Nanobody variants against an archaeal aminotransferase

The site on this target posed a problem of mixed chemistry: a largely helical surface on which greasy side chains lay among acidic and basic ones. Covering such a surface takes water away from both kinds, which is generally favorable for hydrocarbon and costly for charges. The target was an aminotransferase class III-fold pyridoxal phosphate-dependent enzyme from a Candidatus Poseidoniales archaeon, and the binder was a nanobody. All structures and outcomes described here were computed, and none was measured in an experiment.

Target sequence, possibly a single domain of the enzyme: MTTNPRALETAVAVLGQITPELRTNIRERGNELVEKLTALAEKMPEIILKVQGTGLLCSAELDPETHQVVGFGQVEELCRTMGLGIIHGGKNALRFTPHFGITSEEIDLIIEIVERALIFHANDNS

Starting nanobody: QVQLVESGGGLVQVGGSLRLSCVVSGSISSISIMGWYRQAPGKRREMVADITYKGSALYAGSVKGRFTISRDNAKKTSYLQMNNVKPEDTGVYYCRLFSPPSYWGQGTQVTVSS

The predicted pose of the binder on its target:
Amino acid sequence: MTTNPRALETAVAVLGQITPELRTNIRERGNELVEKLTALAEKMPEIILKVQGTGLLCSAELDPETHQVVGFGQVEELCRTMGLGIIHGGKNALRFTPHFGITSEEIDLIIEIVERALIFHANDNS
Amino acid sequence: QVQLVESGGGLVQVGGSLRLSCVVSGSISSISIMGWYRQAPGKRREMVADITYKGSALYAGSVKGRFTISRDNAKKTSYLQMNNVKPEDTGVYYCRLFSPPSYWGQGTQVTVSS
């Protein structure tokens, strides 16, 4: 496998921007995000089936019988309407890939928007 | 070119009622969420109520049972019925449209007097 020298130089420059402080934030805020998503899942065990995460890469799998992630008016679109950009993935999961410098306040906002979207979805479709 | 115009603010006695209206000019999405927010002097702007296009509503705990949000999609209008008002309800009330991006009205003052 061969590597373009310019691509290698770009990769080195990007890796060089991940300071010890940013690595600490990724670890600490990643743990915080998973913990808070798990707490939300405990409040809504019939809706959020599983929370997984490593660092800031987190997912929350939803029960497809009650809450579809993808589709018009579904959870991903409700989140996006309220200003939370998320990625769908797996079998009906919300995927979170926040920026490396995310703050605890931004994590709290993520949790709030997700909770609102799930409640709105349940109420609109009951 | 979305614009939000609030009306209905003013002076109201403790325990009284007031109805706020917000009219949206321009196009709105059938997945939009409309809301009312308020800001007291020296405090952060806080959510009062949000309502989906289908009419499902969420309320701040401090206003549950006293305030009712509704919307008329044909008129592109949301309403906030404020009943049994308290001094802590005093503030500037802002209409919000969640339709990426968010849009805000200019605000209407509500003052609760004893």

Residues were numbered sequentially along each chain, without an antibody numbering scheme. Every swap was made in the nanobody, and each variant was compared with the template, meaning the best design up to that point.

The first variant carried P100W in CDR3, where the proline had rested against target Thr81. Predicted binding was stronger, and this became the template. The nanobody shifted, with Trp100 lying against target Gly83, Leu84, Glu106, Leu109 and Ile110 and forming a backbone-to-backbone hydrogen bond with Met82. Binder Ile31 left target Phe72 and Glu77, while binder Tyr37 gained a hydrogen bond to target Arg116. The broad indole probably helped by covering nonpolar surface that proline could not reach.

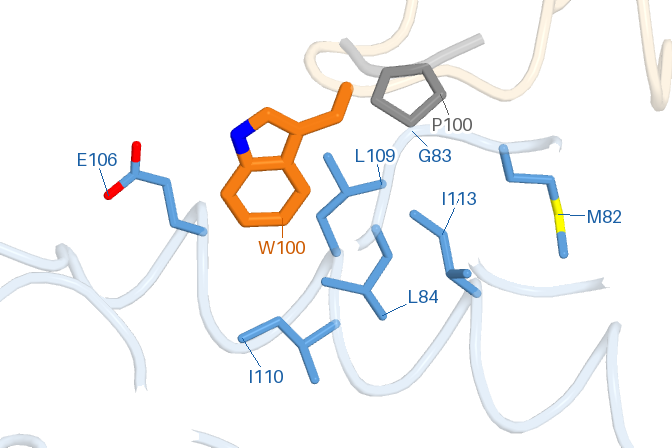
P100W near target Met82, Leu84, Leu109 and Ile110, with the old side chain in gray, the new one in orange and target residues in blue. Here and below, any dashes link polar atoms that lie close in one sampled model; a bond that most other predictions lack is treated as absent in the text.

S99F replaced a neighboring serine that only grazed target Met82 and Leu109. Predicted binding was essentially unchanged, so the template was kept. Phe99 leaned on target Met82 and Gly83, and binder Ser30 gained a hydrogen bond to the backbone of target Thr81. Why these additions brought no benefit was unclear.

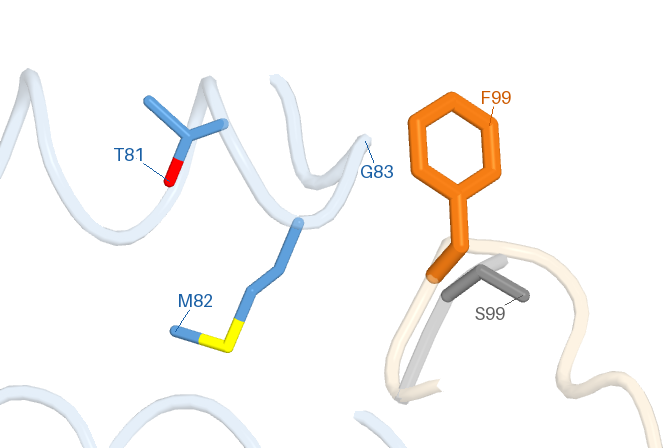
S99F beside target Thr81, Met82 and Gly83.

In CDR2, D50H exchanged an aspartate that formed a salt bridge with target Arg116 and touched Phe120. The variant had much weaker predicted binding, and it could not be placed reliably on the target. Histidine is mostly neutral, so loss of the charge pair was a likely cause.

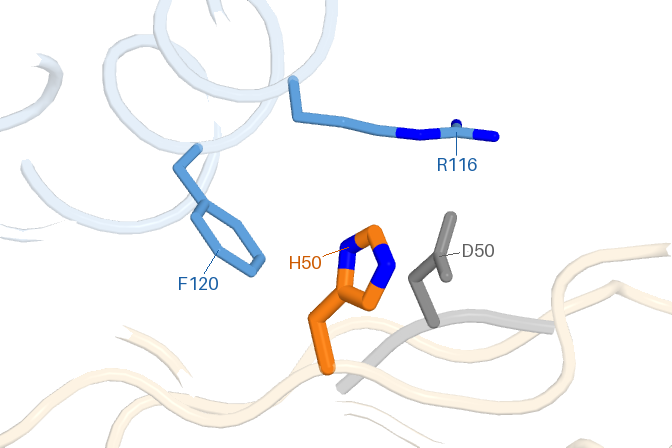
D50H with target Arg116 and Phe120.

S56I and S102L were tried together. Ser56 in CDR2 had touched target Phe120 and hydrogen-bonded to Asp124, while Ser102 in CDR3 had just brushed target Leu109. Predicted binding became far weaker, and no dependable structure of the complex emerged. Isoleucine lacks the hydroxyl that suited Asp124, but the effects of the two swaps could not be separated.

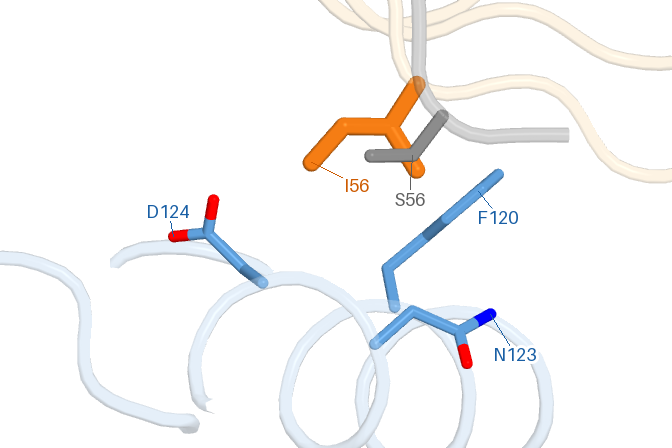
S56I near target Phe120, Asn123 and Asp124.

F98H altered the CDR3 phenylalanine that lay against target Met82 and Arg116. The result was much weaker predicted binding, with the nanobody's position left uncertain. A polar imidazole was presumably a poor partner for methionine and the hydrocarbon stem of arginine.

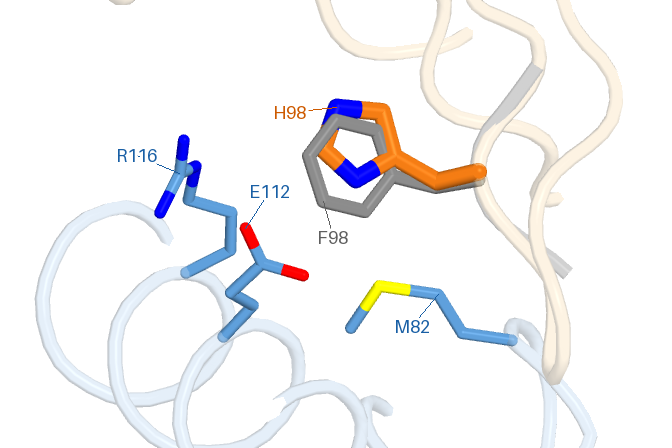
F98H among target Met82, Glu112 and Arg116.

R96N changed a CDR3 arginine that made a salt bridge with target Glu112 but also sat near the like charge of target Arg116. Binding was predicted to be far weaker, and no trustworthy arrangement was found. This suggested that the pairing with Glu112 was worth more than any relief from repulsion offered by a short, neutral asparagine.

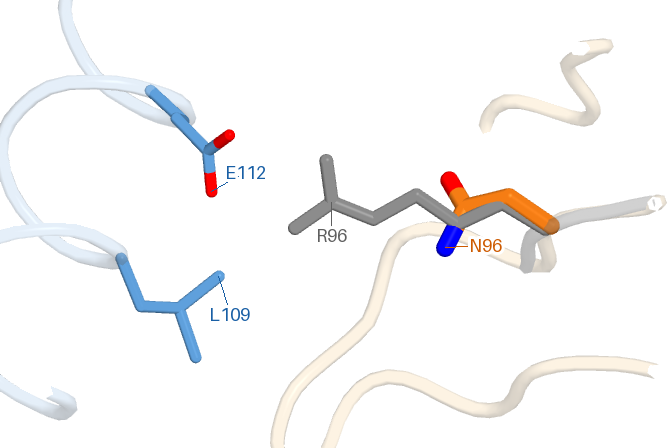
R96N with target Leu109 and Glu112.

In CDR1, I33P replaced an isoleucine in contact with target Met82, Arg116 and Phe120. This variant was much weaker in predicted binding, and its contacts could not be assigned with confidence. Proline may have both removed nonpolar packing and distorted the backbone, since it restricts rotation and has no amide hydrogen.

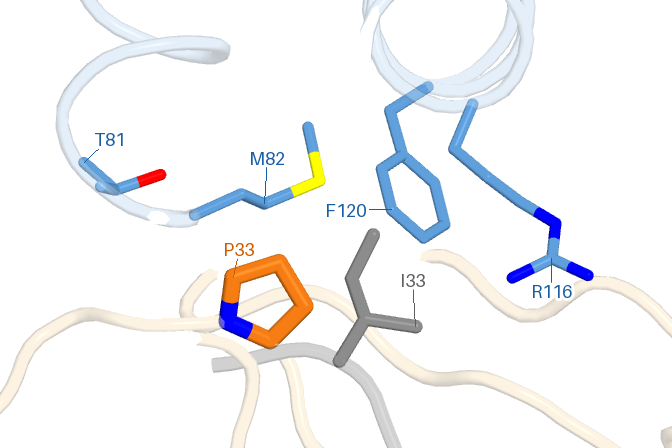
I33P near target Thr81, Met82, Arg116 and Phe120.

S56F changed only the binder serine that touched target Phe120 and hydrogen-bonded to Asp124. Predicted binding was weaker. The new ring met target Phe120 and Asn123, but the hydrogen bond was gone, and the added packing apparently did not repay that loss.

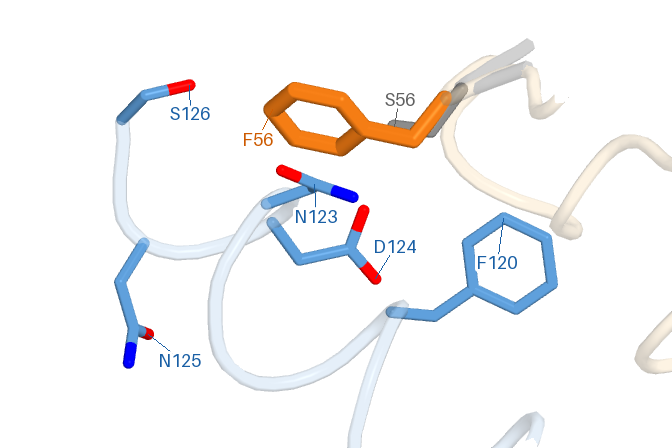
S56F beside target Phe120, Asn123 and Asp124.

Another variant combined F98M and S99E in CDR3, where Phe98 had pressed on target Met82 and Arg116 and Ser99 had scarcely reached target Met82 and Leu109. The pair weakened predicted binding. Met98 kept only the contact with target Met82, Glu99 skimmed target Thr81, and binder Tyr37 lost its hydrogen bond to Arg116. Poorer support around that arginine may have mattered, although binder Leu58 gained contact with it, and neither swap was tested alone.

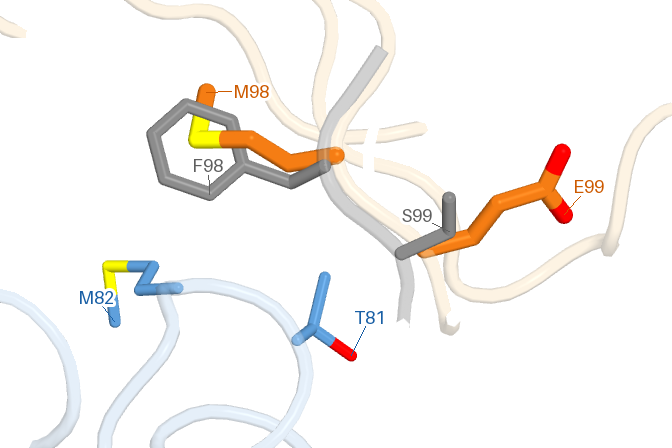
F98M and S99E with target Thr81 and Met82.

F98R put arginine in place of the same ring, which in the template still rested on target Met82 and Arg116. Predicted binding came out far weaker, without a credible placement for the nanobody. A positive charge probably fitted badly between a methionine and another arginine, even with target Glu112 nearby.

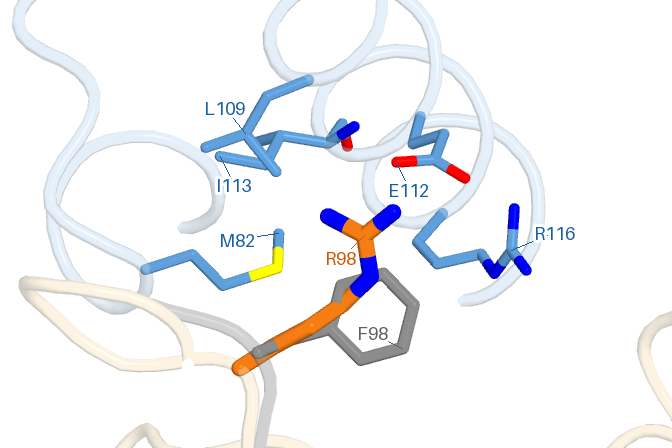
F98R among target Met82, Glu112, Ile113 and Arg116.

T52S removed a methyl group from a CDR2 threonine that lay against target Phe120. Predicted binding was much stronger, and the swap joined P100W in the template. Ser52 kept that contact and added a hydrogen bond to target Asp124, which binder Lys54 now touched too. Threonine had made such a bond in the starting design but lacked it in the shifted complex, so the smaller serine may have had more freedom to aim its hydroxyl.

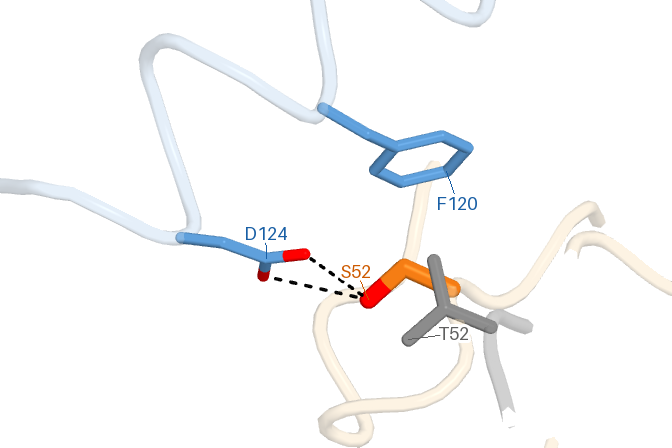
T52S with target Phe120 and Asp124.

On this template, S56Y replaced the serine that still touched target Phe120 and hydrogen-bonded to Asp124. Weaker predicted binding followed. Tyr56 spread over target Phe120, Asn123 and Asp124 without making the hydrogen bond. Its hydroxyl probably sat too far from the backbone to stand in for that of serine, leaving it to behave much as phenylalanine had.

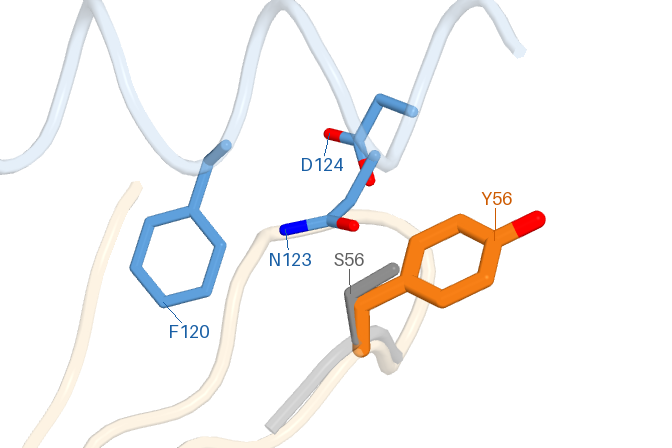
S56Y beside target Phe120, Asn123 and Asp124.

F98L and S99G were then made together. In the template, Phe98 lay on target Arg116, and Ser99 made only glancing contact with target Met82, Leu109 and Ile113. Predicted binding grew stronger, and both swaps were carried forward. Leu98 nestled among target Met82, Glu112, Ile113 and Arg116, while Gly99 stayed at the margin. Binder Tyr37 moved its hydrogen bond from target Arg116 to Glu112, and binder Leu58 traded target Ile119 for Arg116. A branched leucine may have fitted better than a flat ring, or glycine may have let the loop settle, but neither could be credited alone.

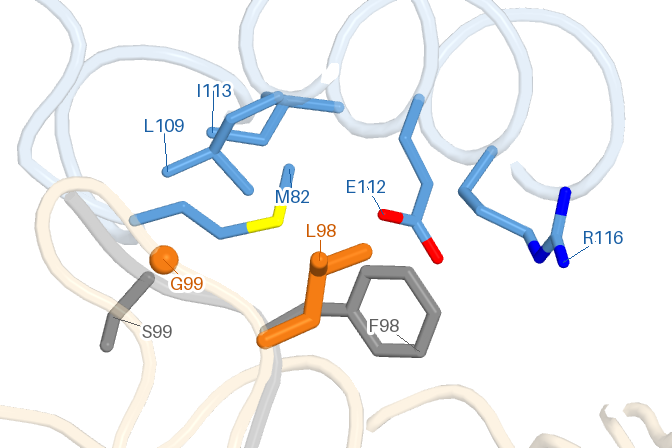
F98L and S99G among target Met82, Leu109, Glu112, Ile113 and Arg116.

D50A and S56H changed two CDR2 residues that both touched target Phe120, with Asp50 also salt-bridged to target Arg116 and Ser56 hydrogen-bonded to target Asp124. The combination gave far weaker predicted binding and no reliable picture of the complex. Either swap could have contributed, since each removed a side chain paired with a target charge.

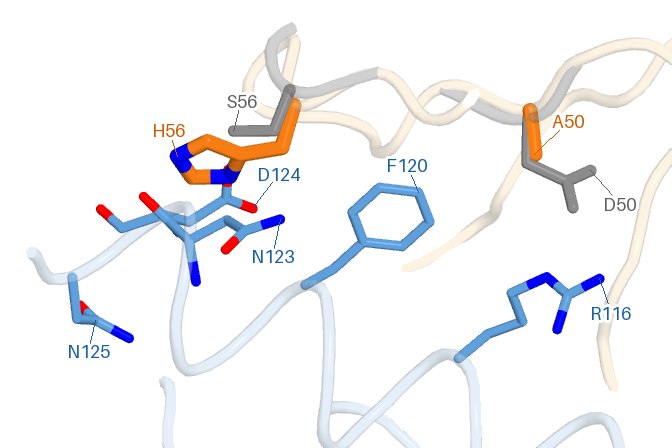
D50A and S56H near target Arg116, Phe120 and Asp124.

L98P exchanged the CDR3 leucine seated among target Met82, Glu112, Ile113 and Arg116. Predicted binding was much weaker than for the template. Pro98 retained just a faint contact with target Met82, and binder Ser30 lost its hydrogen bond to the backbone of target Thr81. Proline was probably too short to fill the space and may also have bent the loop.

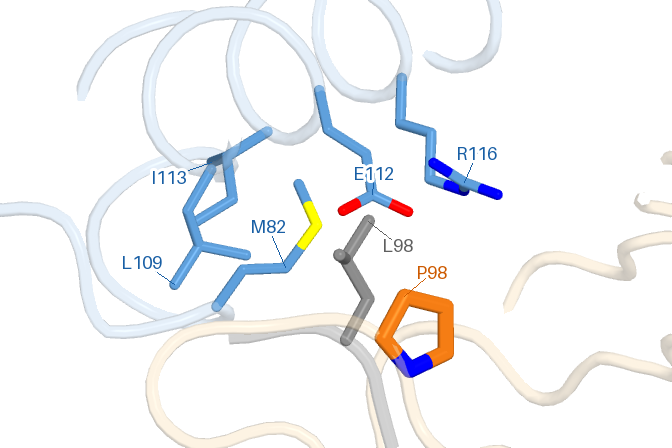
L98P with target Met82, Glu112, Ile113 and Arg116.

D50L placed a leucine where the binder's aspartate lay against target Arg116 and Phe120 and formed a salt bridge with the arginine. It left predicted binding far weaker. Leu50 still touched both residues, but the salt bridge was absent, and binder Leu58 lost contact with Arg116. Because leucine resembles aspartate in shape, this pointed to the negative charge as the important feature, consistent with the histidine and alanine variants.

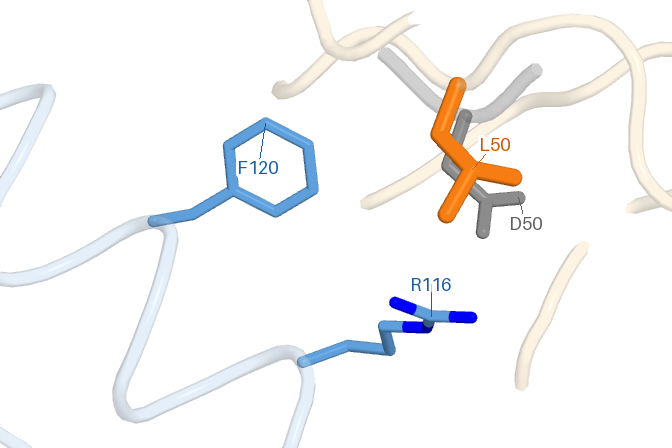
D50L beside target Arg116 and Phe120.

The best design overall carried T52S, F98L, S99G and P100W. Its predicted binding was much stronger than that of the starting nanobody, and its interface was modelled with confidence.

Final nanobody: QVQLVESGGGLVQVGGSLRLSCVVSGSISSISIMGWYRQAPGKRREMVADISYKGSALYAGSVKGRFTISRDNAKKTSYLQMNNVKPEDTGVYYCRLLGWPSYWGQGTQVTVSS

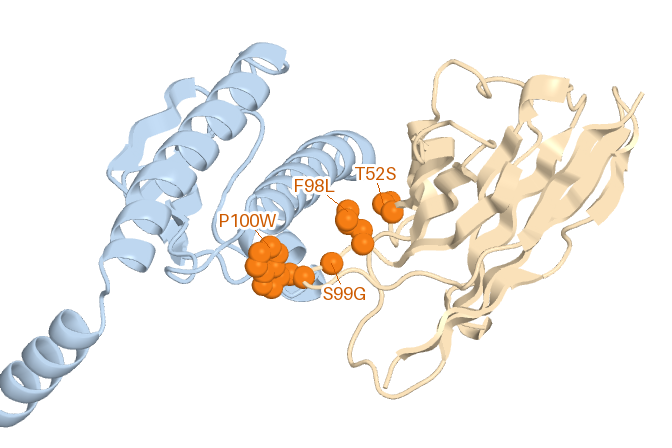
The whole final complex, with the target in pale blue, the binder in pale orange and side chains that differ from the start as orange spheres.

Taken together, the predictions favored a binder that covered the target's nonpolar surface while giving the neighboring charges suitable partners. For packing, that meant a large aromatic at binder position 100 against target Leu84, Leu109, Ile110 and Ile113, a nonpolar side chain at 98 (best as leucine with Gly99 beside it), and isoleucine at 33 against target Met82, Arg116 and Phe120. For the charges, it meant binder Asp50 opposite target Arg116, binder Arg96 opposite target Glu112, and small hydroxyl side chains at binder positions 52 and 56 directed at target Asp124. The predictions disfavored neutralizing binder position 50 or 96, placing histidine or arginine at 98, introducing proline at 33 or 98, and trading the hydrogen bond at 56 for bulk.